Engineer: The target is a DUF1579 domain-containing protein from Actinomycetes.

Target sequence: MSTTGRTAALRKLDVLIGRWDMEPVVEGRSIGVGWTTFEWADDGAFVRQTADAETPPEDPVWRANSPLPTLSIIGLDDSDDAFTVLYADARDVFRVYKMTLADNVWRQWRAAPSFHQRFTGTISADGTTITAMWEFSEDGESWRKDFDLLFRRTA

Starting antibody Fv: VH: QVQLVESGPALVKPTQTLTLTCSFSGFSLSDRGALVSWIRQPPGKALEWLALIDGDDFKLYSSSLKTRLTISKDTSKSQVVLTMTNMDPVDTATYYCAREKVREEGYDAFIDLWGRGTLVTVSS VL: QPVLTQPPSASGTPGQRVTISCSGSSSLLDIYPVSWYQQVPGTAPKLLIYGDSKRASGVPDRFSGSKSATSASLAISGLQSEDEADYYCAADNSSLDGFTVFGGGTKLTVL

Modelled complex:
Amino acid sequence: MSTTGRTAALRKLDVLIGRWDMEPVVEGRSIGVGWTTFEWADDGAFVRQTADAETPPEDPVWRANSPLPTLSIIGLDDSDDAFTVLYADARDVFRVYKMTLADNVWRQWRAAPSFHQRFTGTISADGTTITAMWEFSEDGESWRKDFDLLFRRTA
Amino acid sequence: QVQLVESGPALVKPTQTLTLTCSFSGFSLSDRGALVSWIRQPPGKALEWLALIDGDDFKLYSSSLKTRLTISKDTSKSQVVLTMTNMDPVDTATYYCAREKVREEGYDAFIDLWGRGTLVTVSS
Amino acid sequence: QPVLTQPPSASGTPGQRVTISCSGSSSLLDIYPVSWYQQVPGTAPKLLIYGDSKRASGVPDRFSGSKSATSASLAISGLQSEDEADYYCAADNSSLDGFTVFGGGTKLTVL
């Protein structure tokens, strides 16, 4: 990928930059509201995403297995056409995802034994909301919804 | 080495208040993700979930029984207490305390450990 | 109001394979993994299966679980006399109506 092409690819992440309220939803029921912030780091070489919440969720399972706070680094390997996401959270979880963002559709995924994951987010035309969901698969063939995730820009 | 033991057995009269204590060892409610539930089983009948409590004092109750139930904890004694008011003969059952475990890879729970149960008889 | 439905009884002969079903709405079973518990008469329940298909520690591999959108199944192969027990499916549901939903139970008789 050329330097101009790599720069254009990175610029696709501009739509995420800022602060968002972030709300997981299960079967129409809100689990709680936290926030996430995306910012350019290292002179535009990566995007750093952080997430947290002020109060614990009102769900006993989500309280017990809360990932917050989280940290993600989103970058583009100079040999790749898709972004790489390095994800870490408070449960001592570390995960590596692939990510694309094109035509206002954010996709993020990884393959892992017994717990394959994928994420799809649709960004509104005015860039103020993202309607998303996580799915998982134990075998990589059959997929189930894990939860919906709603983002609302606050800055 | 991980276990839960219910107080009792108990014989109560109608309208009296039942108090059950669950004493547990091998884990603490201060542990991340620790959840304790109460479940009952009338003789020859199915299991019925009653209430849960976590280490941060978050509580849930069965919707049909919540006006009669109170759950509390003493983390330093590794105890959880269930109180049920206005006992009736239909409440005669074996009462279990149990540990819920939350899976790391998802947002689900299951009961990984049951106490031996305690019989509560409500006289007619 | 979430409900898990099990047949009230099942039977088999030693060495056979038996399955016990657990039916529920897709709004329950699509979202929440199913667990299975064995209760030998006069004893407390014991975890057999969690996460739809994962065996608890110490559970023989002749016990297996599976799930579709509206139904879960517990299969017992190589049936033994000590498998005679009550079997309960369950799912955890954080709805306003409670948390853990149990099936009505299935009494397995080994002939």

Analyst: All structures and binding effects here are model predictions, so experiments could show something different.

Engineer: Numbering each chain sequentially, VH F58 in CDR-H2 rests against target E58, D59, P60 and R63. Where does VH F58R stand relative to the start?

Analyst: Far behind in predicted binding, with no reliable pose. Arginine probably loses the ring's fit against P60 and brings positive charge beside R63. The start remains the current lead.

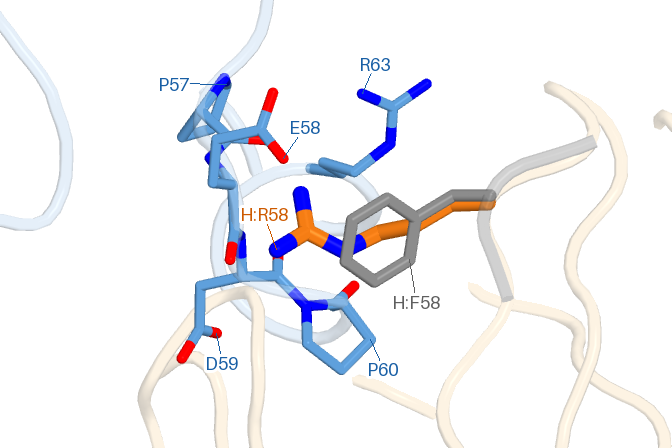
VH F58R overlaid on the starting pose near E58, D59, P60 and R63, with the old side chain gray, the new one orange and target residues blue. In every panel, a dashed line is a polar contact in that particular model; the description keeps to bonds found in a majority of the models.

Engineer: VL S94 in CDR-L3 hydrogen-bonds to target D59 and, through its backbone, to R29. Could VL S94T weaken the interaction?

Analyst: Yes, it is predicted to. Threonine still hydrogen-bonds to both and also touches P60, so the contacts don't explain the setback. We keep serine.

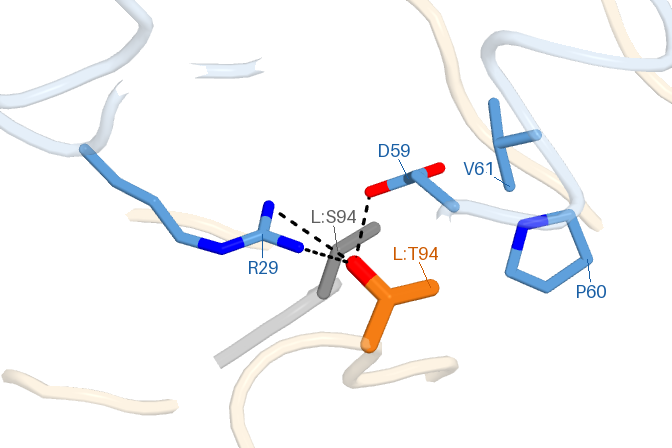
VL S94T with target R29, D59, P60 and V61.

Engineer: VH G33 in CDR-H1 just grazes target A64. Does VH G33R weaken or strengthen association?

Analyst: Neither, in the model. Arginine hydrogen-bonds to target N65 but sits near positively charged R91, and VH D56 loses its salt bridge to R63. Gains and losses may cancel, so glycine stays.

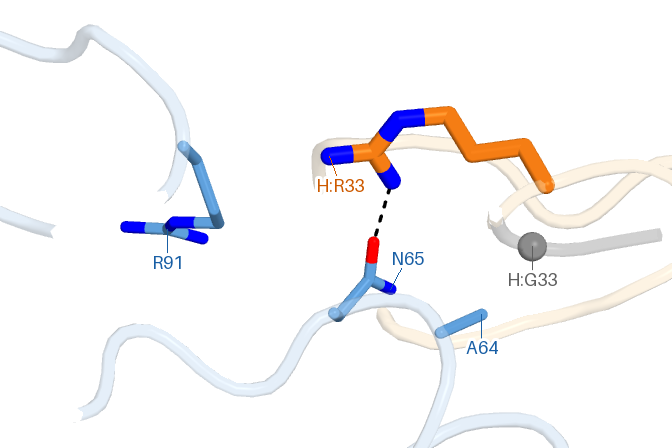
VH G33R with target A64, N65 and R91.

Engineer: Consider VH L35I, VH G106V and VL S94Y together. L35 in CDR-H1 skims target P60 and A64, G106 in CDR-H3 has no stable contact, and S94 bonds to R29 and D59. Keep this mutant or drop it?

Analyst: Keep it; predicted binding improves, making it the current lead. VH I35 meets P60, and VH V106 reaches target F136. VL Y94 lies against R29, D59 and P60 and hydrogen-bonds to the E58 backbone. Added nonpolar contact probably helps, though this mutant can't apportion the credit.

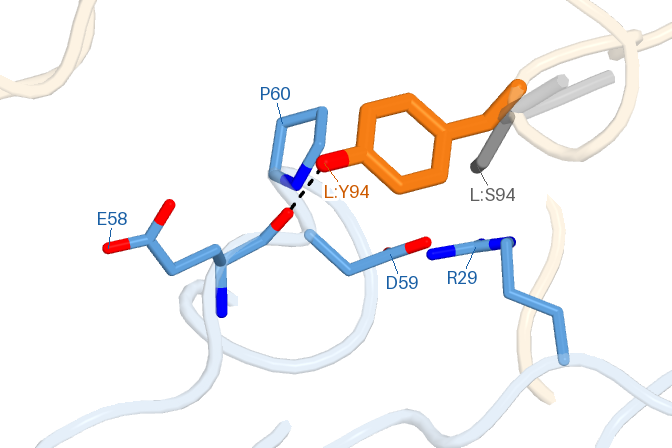
VL S94Y with target R29, E58, D59 and P60.

Engineer: VH Y107 in CDR-H3 contacts target V61, W62, N65 and F147. Where does VH Y107F stand?

Analyst: Level with the current lead in predicted binding. Phenylalanine touches the same residues, suggesting the hydroxyl adds little. We retain tyrosine.

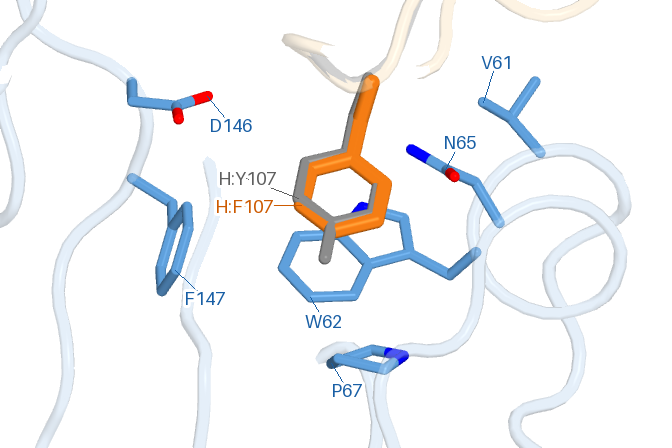
VH Y107F with target V61, W62, N65 and F147.

Engineer: VH I35 sits against target P60. Could VH I35V weaken binding?

Analyst: Yes, the predicted loss is large, and the model finds no dependable pose. Valine is only one carbon smaller, but may leave a gap by P60 or support the neighboring loops less well. Isoleucine stays.

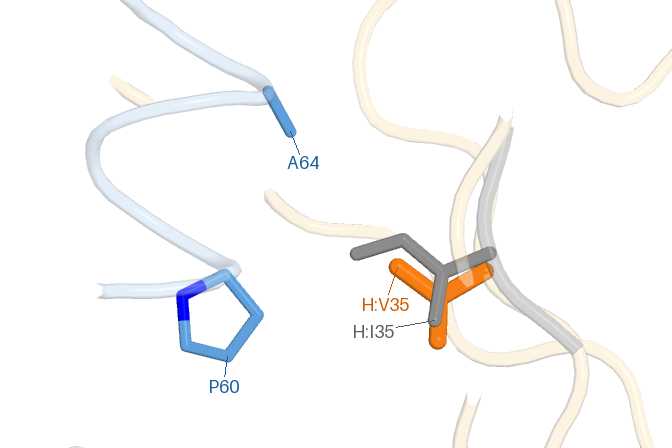
VH I35V overlaid on the lead's pose near target P60 and A64.

Engineer: VL Y94 touches target R29, D59 and P60 and bonds to the E58 backbone. Does VL Y94F weaken or strengthen association?

Analyst: It is expected to do neither. Phenylalanine lies along E58, D59 and P60, so the hydrogen bond and R29 contact seem dispensable. The current lead is unchanged.

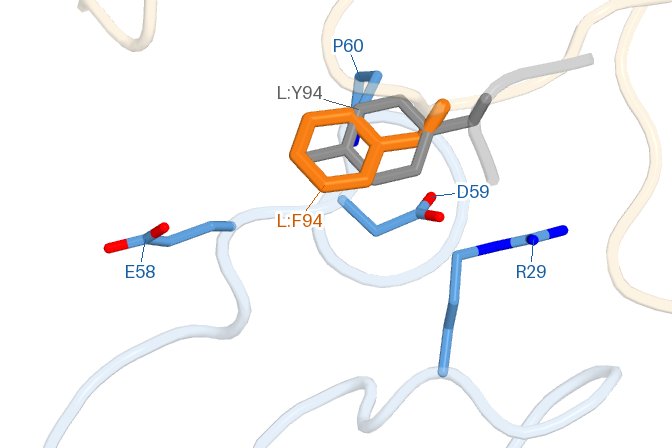
VL Y94F with target R29, E58, D59 and P60.

Engineer: Back at VH I35, beside target P60, would you keep or drop VH I35A?

Analyst: Drop it; predicted binding suffers badly, with no trustworthy pose. Since leucine and isoleucine both allow a complex while valine and alanine don't, this position probably needs their bulk.

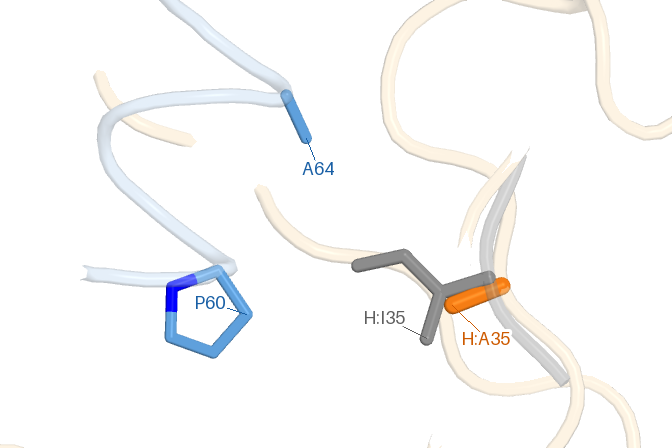
VH I35A overlaid on the lead's pose near target P60 and A64.

Engineer: Take VH V102P, VL D30L and VL F99N. V102 in CDR-H3 touches target V61 and A64, D30 in CDR-L1 has no consistent partner, and F99 in CDR-L3 covers P60 and V61. Where does this mutant stand?

Analyst: Far behind the current lead in the predictions, and without a credible pose, so it is discarded. Proline could distort CDR-H3, and asparagine removes a ring from a nonpolar patch, but no substitution can be singled out.

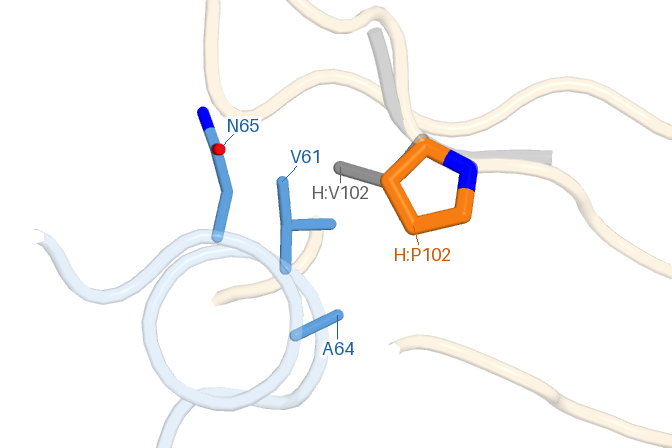
VH V102P overlaid on the lead's pose near target V61, A64 and N65.

Engineer: Could VH E105D, VH Y107P and VL Y94F together weaken binding? E105 in CDR-H3 touches target F115, Y107 contacts V61, W62, N65 and F147, and Y94 meets R29 and E58 through P60.

Analyst: Yes, they are predicted to, so we leave them out. VH D105 keeps F115 and forms salt bridges with target R91 and R95, while VL F94 touches target I31, E58 and D59. VH P107 trades the tyrosine's partners for F136. Since Y94F alone is neutral, I suspect the CDR-H3 changes, especially the lost ring.

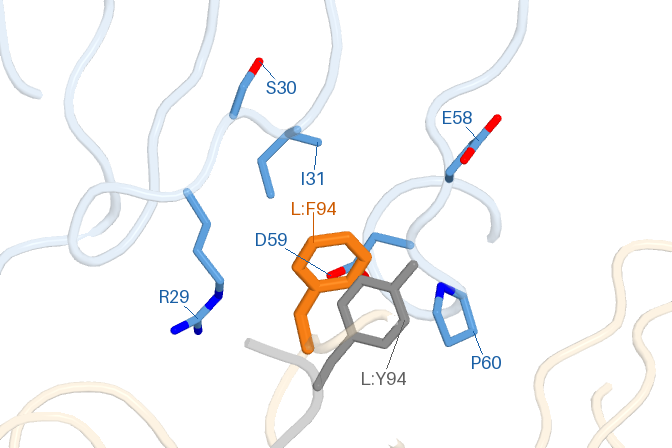
VL Y94F with target I31, E58, D59 and P60.

Engineer: Now VH F58G, VH R103Y and VL I31R. F58 contacts target E58, P60 and R63, the R103 backbone in CDR-H3 bonds to N65, and I31 in CDR-L1 touches E27. Does this mutant weaken or strengthen association?

Analyst: It weakens predicted association sharply, leaving no convincing pose, and is set aside. Losing the F58 ring is a plausible cause, given F58R, but the other substitutions may contribute.

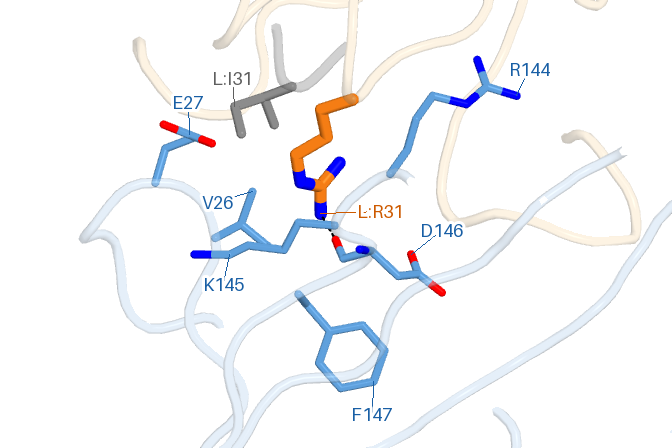
VL I31R with target V26, E27, R144 and D146.

Engineer: VH D108 in CDR-H3 only brushes target V61. Keep or drop VH D108S?

Analyst: Keep it; computed binding improves, and it becomes the current lead. Serine also just brushes V61, while VH V102 and Y107 lose contact with that residue and VL Y94 loses R29. The contacts don't account for the gain. Perhaps a neutral side chain is easier to accommodate near nonpolar V61.

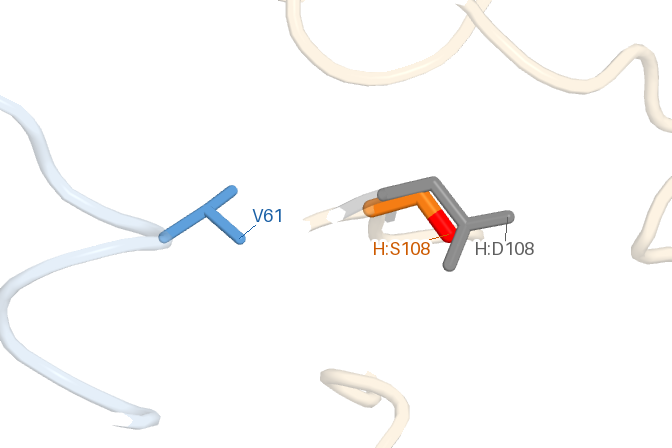
VH D108S with target V61.

Engineer: VH G33 still grazes target A64. Where does VH G33R stand in this background?

Analyst: Level with the current lead, by prediction. Arginine now hydrogen-bonds to the A64 backbone, but an exposed bond may gain little over bonding to water. Glycine stays.

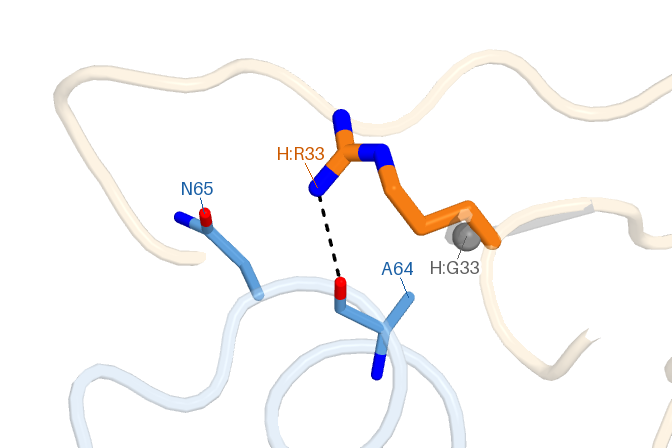
VH G33R with target A64 and N65.

Engineer: VH V106 rests on target F136. Could VH V106G weaken the interaction?

Analyst: Yes, the model says it does. Glycine's backbone bonds to target D146, and VH E104 gains salt bridges with R91 and R95. However, the F136 contact disappears, as do the VH R103 and E104 backbone bonds to N65 and the VH I35 contact with P60. Valine probably both covers F136 and steadies the loop, so we keep it.

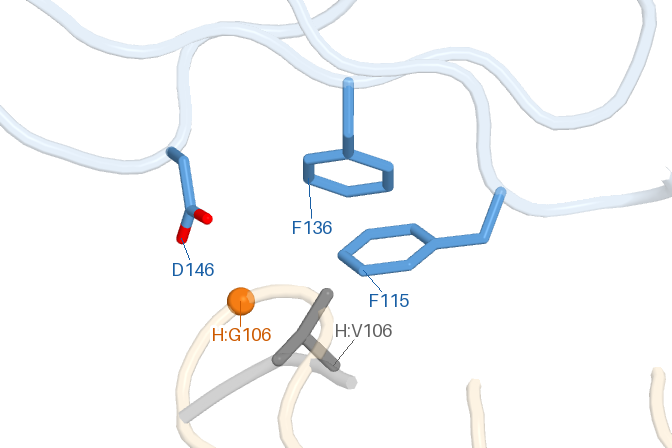
VH V106G with target F115, F136 and D146.

Engineer: VL S27 in CDR-L1 makes marginal contact with target E27. Keep or drop VL S27T?

Analyst: Either way; predicted binding doesn't shift. Threonine's contact is equally marginal, which likely explains it. Serine stays.

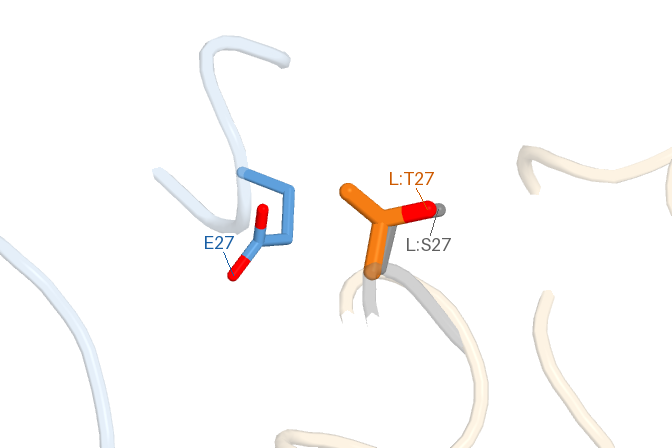
VL S27T with target E27.

Engineer: Which design is best overall?

Analyst: The one carrying VH L35I, G106V and D108S with VL S94Y. It is predicted to bind far better than the start, with moderate confidence in its interface.

Final sequence: VH: QVQLVESGPALVKPTQTLTLTCSFSGFSLSDRGAIVSWIRQPPGKALEWLALIDGDDFKLYSSSLKTRLTISKDTSKSQVVLTMTNMDPVDTATYYCAREKVREEVYSAFIDLWGRGTLVTVSS VL: QPVLTQPPSASGTPGQRVTISCSGSSSLLDIYPVSWYQQVPGTAPKLLIYGDSKRASGVPDRFSGSKSATSASLAISGLQSEDEADYYCAADNYSLDGFTVFGGGTKLTVL

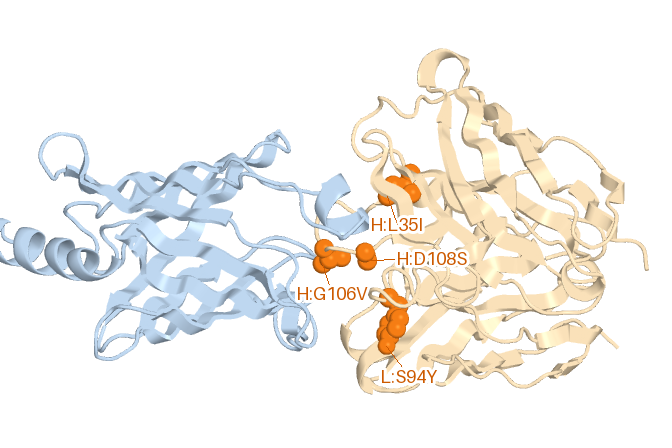
The final complex, with the target pale blue, the binder pale orange and side chains that differ from the start as orange spheres.

Engineer: What does this target want from a binder?

Analyst: The predictions favor nonpolar cover over target P60 and V61, with an aromatic ring at VH 58 and isoleucine-sized bulk at VH 35, supported by VH L52, VH L60 and VL F99. In CDR-H3, they favor valine at 106 against F136, a ring at 107 against W62 and F147, serine over aspartate at 108, and backbone bonds to N65. Either tyrosine or phenylalanine suits VL 94. Salt bridges from VH D54 to R63 and VL D52 to R144 complete the modelled interface.

They argue against shrinking VH 35 or 106, removing the VH 58 ring, or giving up nonpolar contacts for salt bridges to target R91 and R95.